# Mutations at the interface of a nanobody and an Asgard glutaredoxin family protein

## The starting design

The target is a glutaredoxin family protein from the Asgard group, possibly one domain of a longer chain. Glutaredoxins are small proteins that typically exchange thiols and disulfides through a cysteine-containing active site.

Target sequence: MHENLDFVKEDGEKNPCDIQVYALSTCGFCKRGLDFLRNNKITFRYIYVDQLKPDQRMKIKRDLRDKFEERLGFPFVVIDGGDKVLVGFTENKWKVAFLEA

The binder is a nanobody, numbered here sequentially along the chain rather than by an antibody scheme.

Starting nanobody: QVQLQESGGGLVQAGGSLRLSCKASGITSSLLQVTWYRQAPGKERELVALIDFDGNTKTVDSVKGRFTISRDNVQNTVYLEMNNLKPEDTAVYYCNAIDLDDFEGYWGQGTQVTVSS

The predicted pose of the binder on its target:
Amino acid sequence: MHENLDFVKEDGEKNPCDIQVYALSTCGFCKRGLDFLRNNKITFRYIYVDQLKPDQRMKIKRDLRDKFEERLGFPFVVIDGGDKVLVGFTENKWKVAFLEA
Amino acid sequence: QVQLQESGGGLVQAGGSLRLSCKASGITSSLLQVTWYRQAPGKERELVALIDFDGNTKTVDSVKGRFTISRDNVQNTVYLEMNNLKPEDTAVYYCNAIDLDDFEGYWGQGTQVTVSS
Repeated sequence: MHENLDFVKEDGEKNPCDIQVYALSTCGFCKRGLDFLRNNKITFRYIYVDQLKPDQRMKIKRDLRDKFEERLGFPFVVIDGGDKVLVGFTENKWKVAFLEA
Repeated sequence: QVQLQESGGGLVQAGGSLRLSCKASGITSSLLQVTWYRQAPGKERELVALIDFDGNTKTVDSVKGRFTISRDNVQNTVYLEMNNLKPEDTAVYYCNAIDLDDFEGYWGQGTQVTVSS
């Protein structure tokens, strides 16, 4: 999703699914989510939405809100191109999603 | 346009309680997330608690069971209820709010909390 944007890729030992993290650079729980993926050696890619140009931020907001019918919150995780999403960092939910599948 | 003002800090004895307020002015119905941070002298600013748009809360382990975050959408205010305060809770407490419309982050000026033994 949003493949024209400069997502930062981090390679790990595990690649359970395609993981796109939409984060904000000022968001402490976003940092916890990214560190969870790093500490568990999971391959993922992320982008700091607040560091993008205003028109790109607005497009991401519309696309995430409209496509998934979920509450908008950060970190916002899109799994396998949109088959599943996680909104916010909850360690137990992320363990189930990425470690127990 | 959005402005945040913290209040409720002060000097309190260990074991005491304080309630911090973070009042948003300008735009209130568009706050996506509000997060409390704190910074002790010589330390990095650290996460304390978050409340999201739907009222879901998260707290860090060091204050879990002692601090509670809540929001009042009518008054456009987010609260941090701090109980059983300890000297290590001494810090400047900051609120950060994320605008729902453009994801811009806003910071308050901070409020000092001092816990004496």

All structures here are modelled, and each effect comes from comparing the interface scores that a structure prediction model gives; nothing has been measured.

In the modelled complex, the nanobody covers a patch of target loops and helices that is both greasy and basic. From CDR1, Leu32 rests against the target's Phe74, and the side chain of Gln33 hydrogen-bonds to that residue's backbone. Framework residues Tyr37 and Leu47 meet target Gly28, with Leu47 also touching Phe29 and Arg32. In CDR2, Leu50 and Lys58 lie against target Phe29, while Asp54 forms a salt bridge with Arg71. CDR3 sets Phe103 among target Leu24, Val49, Lys61, Leu72 and Phe74. Beside it, binder Asp101 pairs with target Lys61 and binder Glu104 with target Arg57.

Each variant below is built on the running best, which at the outset is this starting design.

## p.Gln33Leu

This mutation replaces a polar CDR1 side chain with a greasy one of similar size. The variant is far inferior by the score, and the starting design remains the running best. Gln33 had a side-chain hydrogen bond to the backbone of target Phe74, which leucine cannot make. The model settles on no reliable placement for the variant, so its new contacts cannot be read. The loss of that polar partner is a likely reason for the drop.

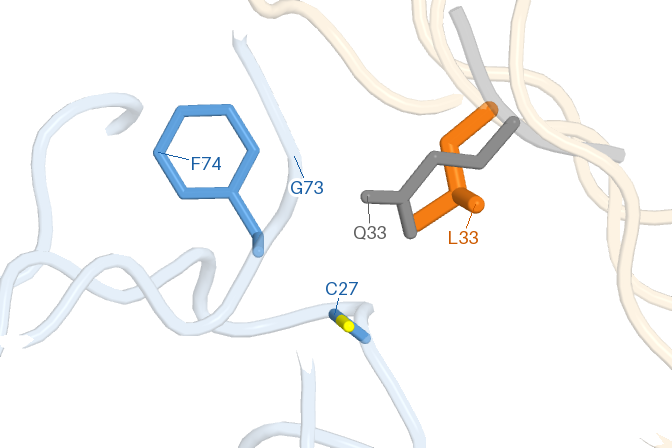
p.Gln33Leu, with the old side chain in gray, the new one in orange and target residues Cys27, Gly73 and Phe74 in blue. Dashes in these pictures mark polar contacts in a single prediction; a bond that most other predictions lack is treated as absent in the text.

## p.Phe103Met

Here the aromatic ring in the middle of CDR3 gives way to a flexible, unbranched side chain. The modelled interaction gets weaker, and the mutation is not kept. Phe103 touches five target residues in the running best: Leu24, Val49, Lys61, Leu72 and Phe74. Methionine is also hydrophobic, but it has no ring, which may be what this pocket misses. The variant's own pose is too uncertain to show which contacts survive.

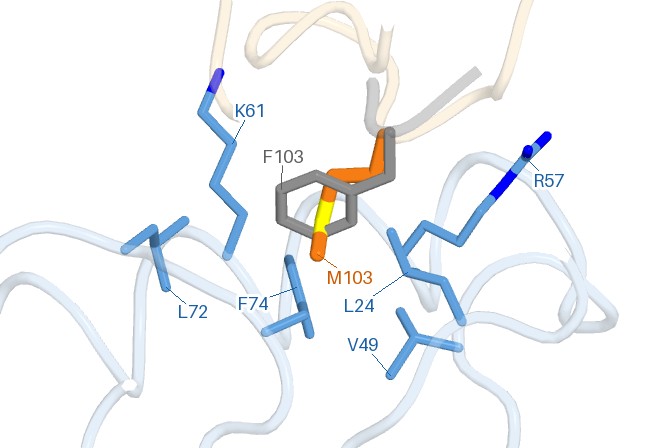
p.Phe103Met beside target residues Leu24, Val49, Arg57, Lys61, Leu72 and Phe74.

## p.Asp52Lys

This CDR2 mutation reverses a charge, from acidic to basic. The variant is expected to be a much weaker binder, and the running best stays unchanged. Asp52 makes only marginal contact with target Arg71, so little direct contact was at stake. Lysine, however, brings a positive charge towards an arginine, and repulsion between them is a plausible cause. No dependable pose is available to confirm it.

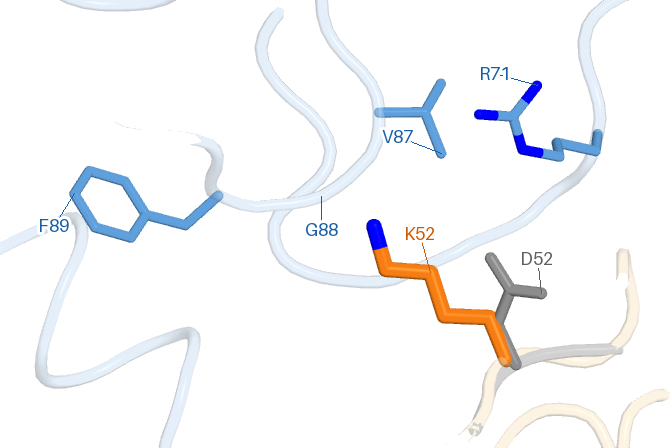
p.Asp52Lys, laid onto the earlier design's pose, with target residues Arg71, Val87, Gly88 and Phe89.

## p.Glu104Pro

Near the end of CDR3, an acidic side chain is exchanged for a rigid, uncharged ring. The variant is inferior by the score and is set aside. Glu104 forms a salt bridge with target Arg57, and proline has no charge with which to replace it. Proline also restricts the backbone, so this variant cannot separate the lost charge from the altered loop. The model gives no trustworthy view of the new arrangement.

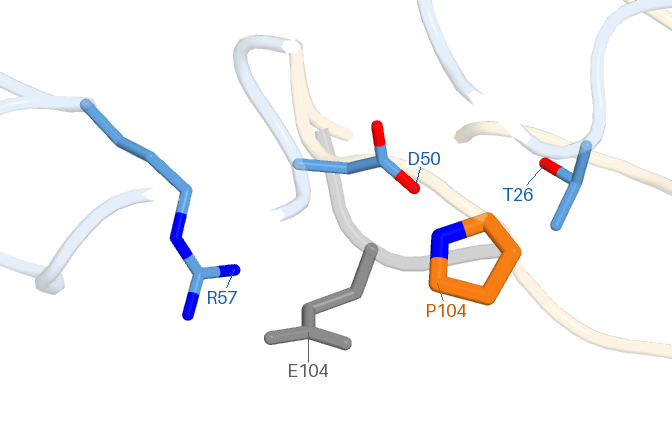
p.Glu104Pro, laid onto the earlier design's pose, with target residues Thr26, Asp50 and Arg57.

## p.Asp101Val

This mutation removes a negative charge from CDR3 and puts a small hydrophobic side chain in its place. The modelled interaction gets much weaker, so the starting design is still the one to build on. Asp101 forms a salt bridge with target Lys61. Valine cannot, which probably leaves the lysine without its charged partner. The variant's placement is unreliable, so any substitute contact remains unknown.

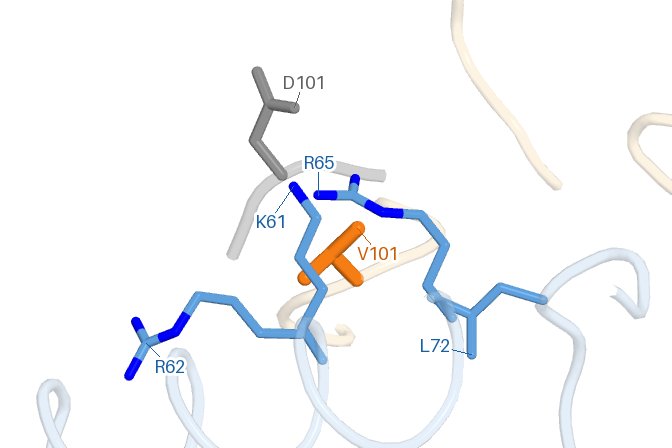
p.Asp101Val, laid onto the earlier design's pose, with target residues Lys61, Arg62, Arg65 and Leu72.

## p.Gln33Lys

Position 33 in CDR1 is changed again, this time to a long, positively charged side chain. The variant is far inferior by the score, and Gln33 stays. Lysine can form hydrogen bonds, as glutamine does with the backbone of target Phe74, so polarity alone does not seem to satisfy this site. The target's face already carries several arginines and lysines, and another positive charge may be unwelcome there. The pose is not confident enough to test the idea.

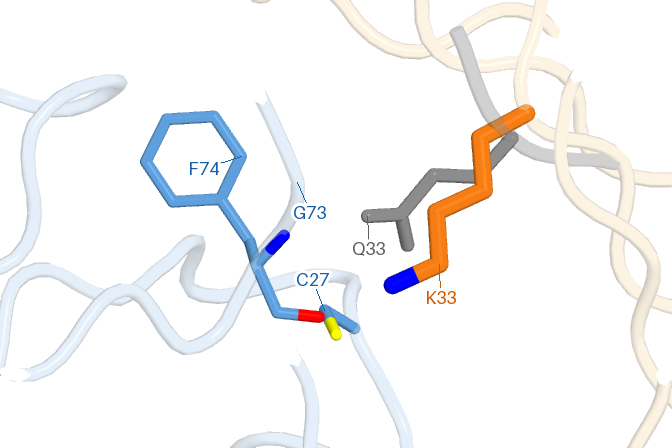
p.Gln33Lys, laid onto the earlier design's pose, with target residues Cys27, Gly73 and Phe74.

## p.Phe103Trp

The central CDR3 phenylalanine becomes tryptophan, which is still aromatic but considerably larger. This variant is expected to be a weaker binder, and it is not carried forward. Phe103 already sits among target Leu24, Val49, Lys61, Leu72 and Phe74. A bulkier ring system may not fit where phenylalanine does, though without a reliable pose a clash can only be suspected.

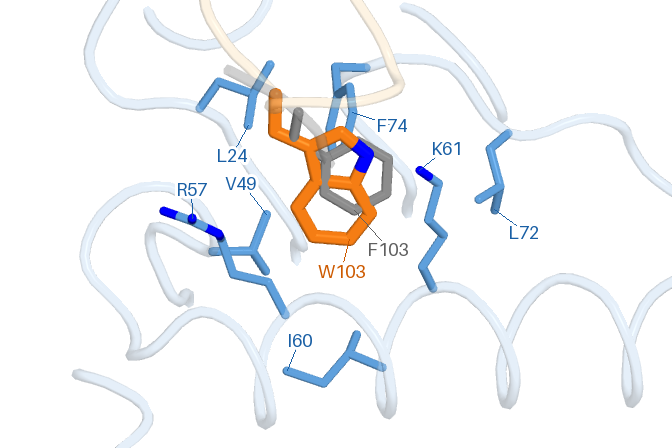
p.Phe103Trp beside target residues Leu24, Val49, Arg57, Ile60, Lys61, Leu72 and Phe74.

## p.Asp101Glu

The mutation keeps the negative charge at position 101 and makes the side chain one carbon longer. By the score the variant is level with the running best, which is retained. The salt bridge with target Lys61 persists, and the binder's backbone at position 101 now also hydrogen-bonds to that lysine. Preserving the charge plausibly explains why so little changes, in contrast to valine at the same position.

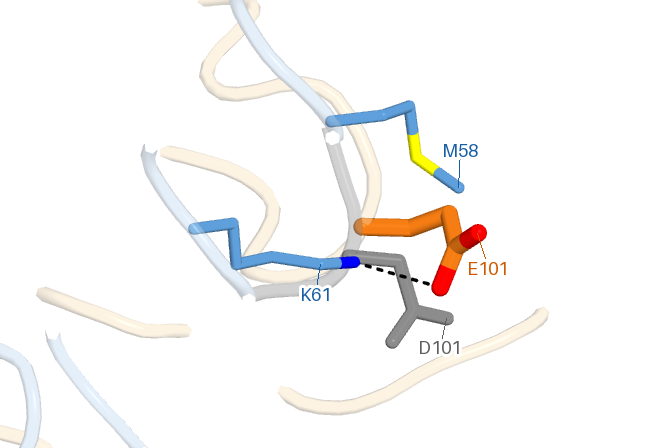
p.Asp101Glu beside target residues Met58 and Lys61.

## p.Gln33Ile

Glutamine 33 is now replaced by a branched hydrophobic side chain. The modelled interaction gets weaker, and the mutation is dropped. Like leucine, isoleucine cannot make the side-chain hydrogen bond that Gln33 gives to the backbone of target Phe74. That shared loss is a reasonable explanation for both results, although here too the new pose is unclear.

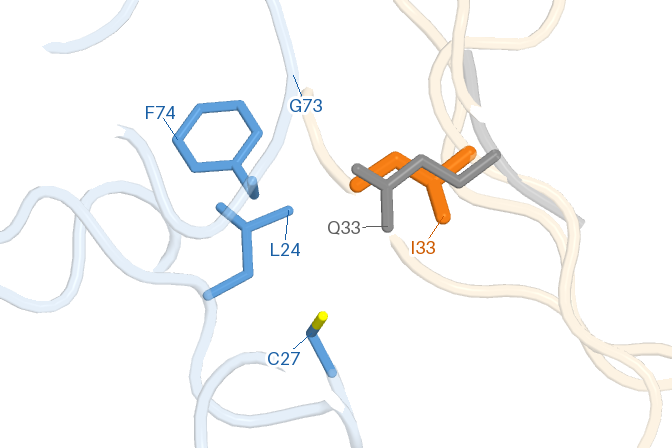
p.Gln33Ile beside target residues Leu24, Cys27, Gly73 and Phe74.

## p.Leu50Met and p.Asn56Val

Two CDR2 mutations are made together: leucine 50 becomes the more flexible methionine, and polar asparagine 56 becomes hydrophobic valine. The variant is superior by the score and becomes the running best, with both mutations carried forward. Met50 keeps the contact with target Phe29 that Leu50 had. At position 56, asparagine hardly met target Arg71, whereas valine lies against it. The added contact at 56 may contribute, but the pair was never split, so neither mutation can be credited alone.

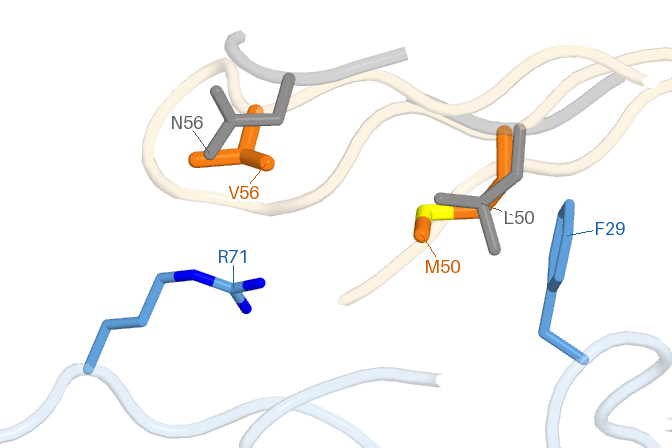
p.Leu50Met and p.Asn56Val beside target residues Phe29 and Arg71.

## p.Gly105Ala

This mutation adds a single methyl group near the end of CDR3. The modelled interaction gets stronger, and the variant replaces the running best. Gly105 came close to target Thr26 with almost no contact, having no side chain to offer. Ala105 does touch the threonine. A small gain in buried surface is the simplest reading.

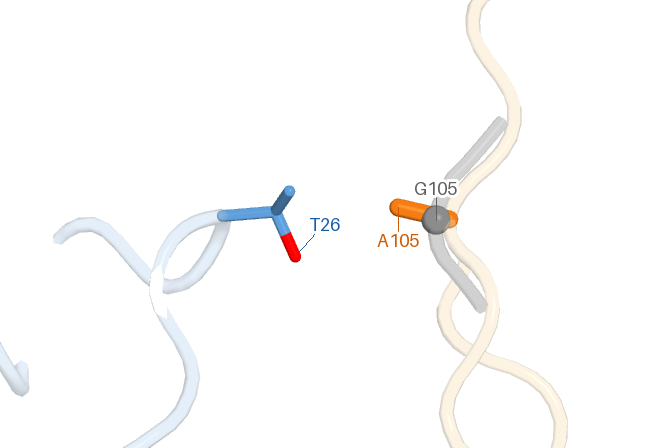
p.Gly105Ala beside target residue Thr26.

## p.Leu32Arg

In CDR1, a hydrophobic side chain is replaced by a long, positively charged one. The variant is expected to be a far weaker binder, and the running best keeps Leu32. That leucine had rested against target Phe74; the new arginine instead lies near target Arg71, where like charges probably repel. The whole pose shifts. Met50 gains contacts with target Gly28 and Arg32, and Asp52 gains one with Phe29, but Tyr37 loses both its packing and its hydrogen bond at Gly28, and Leu47 also leaves that glycine.

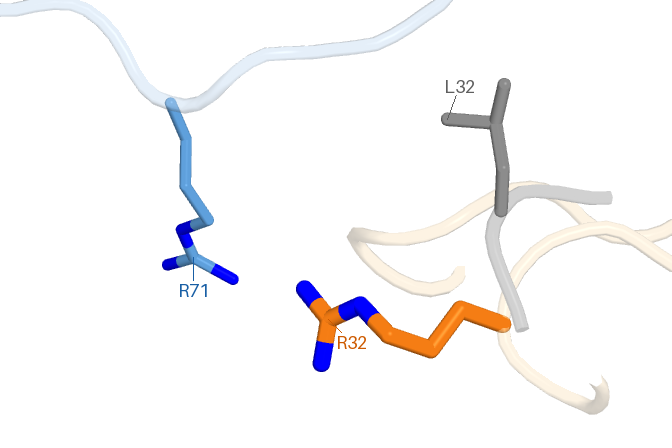
p.Leu32Arg beside target residue Arg71, with the old binder laid onto the new pose.

## p.Ile98Val and p.Phe103Leu

Two CDR3 side chains are trimmed together, isoleucine 98 to valine and phenylalanine 103 to leucine. The variant is inferior by the score and goes no further. Val98 keeps target Leu24 but loses Cys27. Leu103 still touches target Leu24, Val49, Lys61 and Phe74, but no longer reaches Asp50 or Leu72. Gln33 picks up a contact with Phe74. Less hydrophobic surface in both places fits the decline, though the share of each mutation is unknown.

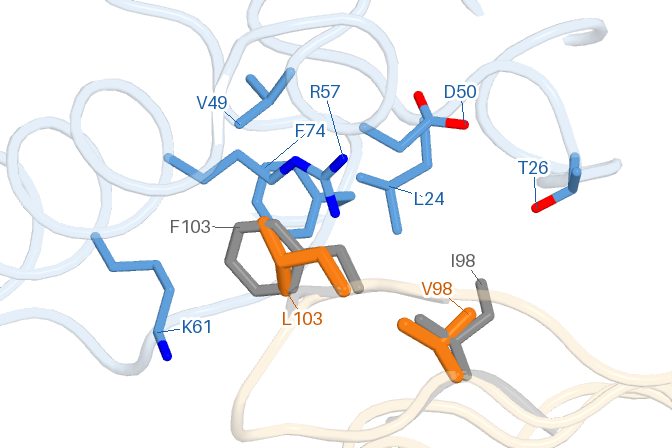
p.Phe103Leu and p.Ile98Val beside target residues Leu24, Thr26, Val49, Asp50, Arg57, Lys61 and Phe74.

## p.Asp52Ser

Position 52 in CDR2 loses its charge but stays small and polar. The score is essentially unchanged, and the running best keeps its aspartate. In that design Asp52 forms a salt bridge with target Arg71; Ser52 instead hydrogen-bonds through its side chain to the backbone of target Leu72. Elsewhere, Asp54 gains a salt bridge with target Arg65, while Lys58 loses its hydrogen bond to the backbone of Phe89. These exchanges may roughly cancel. Together with the lysine variant, the result suggests that a negative charge is dispensable here but a positive one is harmful.

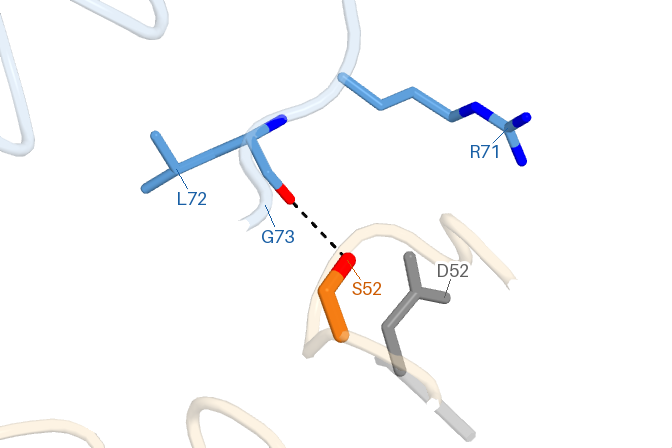
p.Asp52Ser beside target residues Arg71, Leu72 and Gly73.

## p.Leu100Asn

This mutation turns a hydrophobic CDR3 side chain into a polar one. The variant is expected to be a weaker binder, so Leu100 remains. The hydrogen bond to target Lys61 comes from the binder's backbone at position 100, and it survives the change. The one listed loss is remote: Val56 no longer touches target Arg71. The contacts therefore give only a partial account of the result.

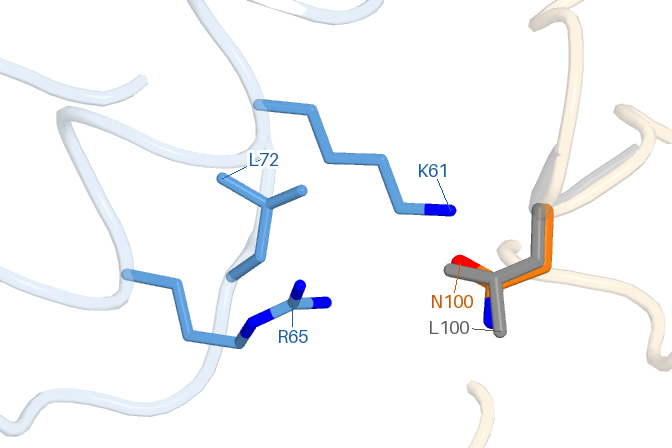
p.Leu100Asn beside target residues Lys61, Arg65 and Leu72.

## p.Phe103Ile

The central CDR3 ring is replaced by a branched aliphatic side chain. The modelled interaction gets much weaker, and Phe103 is kept. In the running best the phenylalanine touches target Leu24, Val49, Asp50, Lys61, Leu72 and Phe74. Isoleucine is hydrophobic but smaller and not aromatic, so it probably fills the site poorly. Its pose cannot be read with confidence.

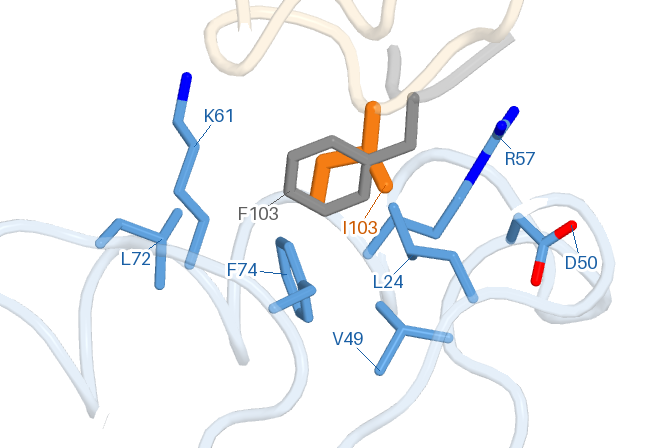
p.Phe103Ile beside target residues Leu24, Val49, Asp50, Arg57, Lys61, Leu72 and Phe74.

## p.Gln33Glu

Position 33 in CDR1 now receives a negative charge at nearly unchanged size. The variant is far superior by the score and becomes the running best. Gln33 had hydrogen-bonded to the backbone of target Phe74; the Glu33 side chain bonds instead to the backbone of Gly28 and Phe29, and packs against Cys27 and Phe29. The pose shifts with it. Leu32 gains target Leu24 and Gly73, and Met50 gains Gly28, while Tyr37 and Leu47 give up their contacts with that glycine. An acidic side chain plausibly suits this basic face, where lysine did not.

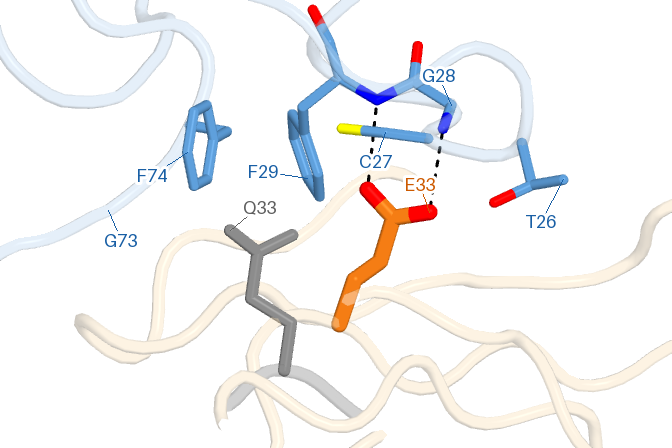
p.Gln33Glu beside target residues Thr26, Cys27, Gly28, Phe29, Gly73 and Phe74.

## The final design

The last variant is the overall best. It carries p.Gln33Glu, p.Leu50Met, p.Asn56Val and p.Gly105Ala, and is far superior to the starting design by the score, with a confidently predicted interface.

Final nanobody: QVQLQESGGGLVQAGGSLRLSCKASGITSSLLEVTWYRQAPGKERELVAMIDFDGVTKTVDSVKGRFTISRDNVQNTVYLEMNNLKPEDTAVYYCNAIDLDDFEAYWGQGTQVTVSS

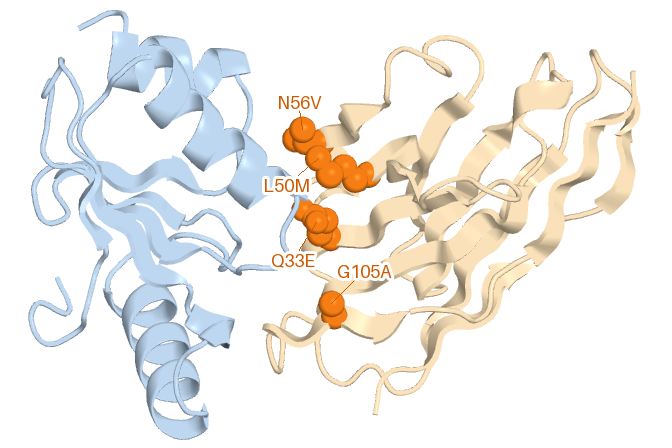
The whole final complex, with the target in pale blue, the binder in pale orange and the side chains that differ from the start as orange spheres.

## What this target wants from a binder

The predictions favor a binder that combines hydrophobic contacts with well-placed negative charge. Phe103 is the clearest hydrophobic anchor: methionine, tryptophan and isoleucine all score worse there, as does leucine when paired with p.Ile98Val. The site appears to want an aromatic ring no larger than phenylalanine. Leu32 and Leu100 are also best left hydrophobic, judging by the single polar or charged replacement tried at each.

Position 33 favors glutamate, which reaches the backbone of target Gly28 and Phe29. Leucine, isoleucine and lysine all fall below glutamine there, although they were tried before the other mutations were in place. Position 101 needs an acid to pair with target Lys61, and aspartate and glutamate serve equally well. Glu104 pairs with target Arg57 and is worth keeping, but its only replacement was proline, so the value of its charge alone is unproven.

Smaller gains come from alanine at 105, which touches target Thr26, and from methionine 50 with valine 56, whose separate effects remain unknown. Position 52 tolerates aspartate or serine.

The main thing to avoid is new positive charge facing the target's arginines and lysines: it scores far worse at positions 32, 33 and 52 alike. Also best avoided are hydrophobic replacements for the polar side chains at 33 and 101, and changes to the size or ring of Phe103.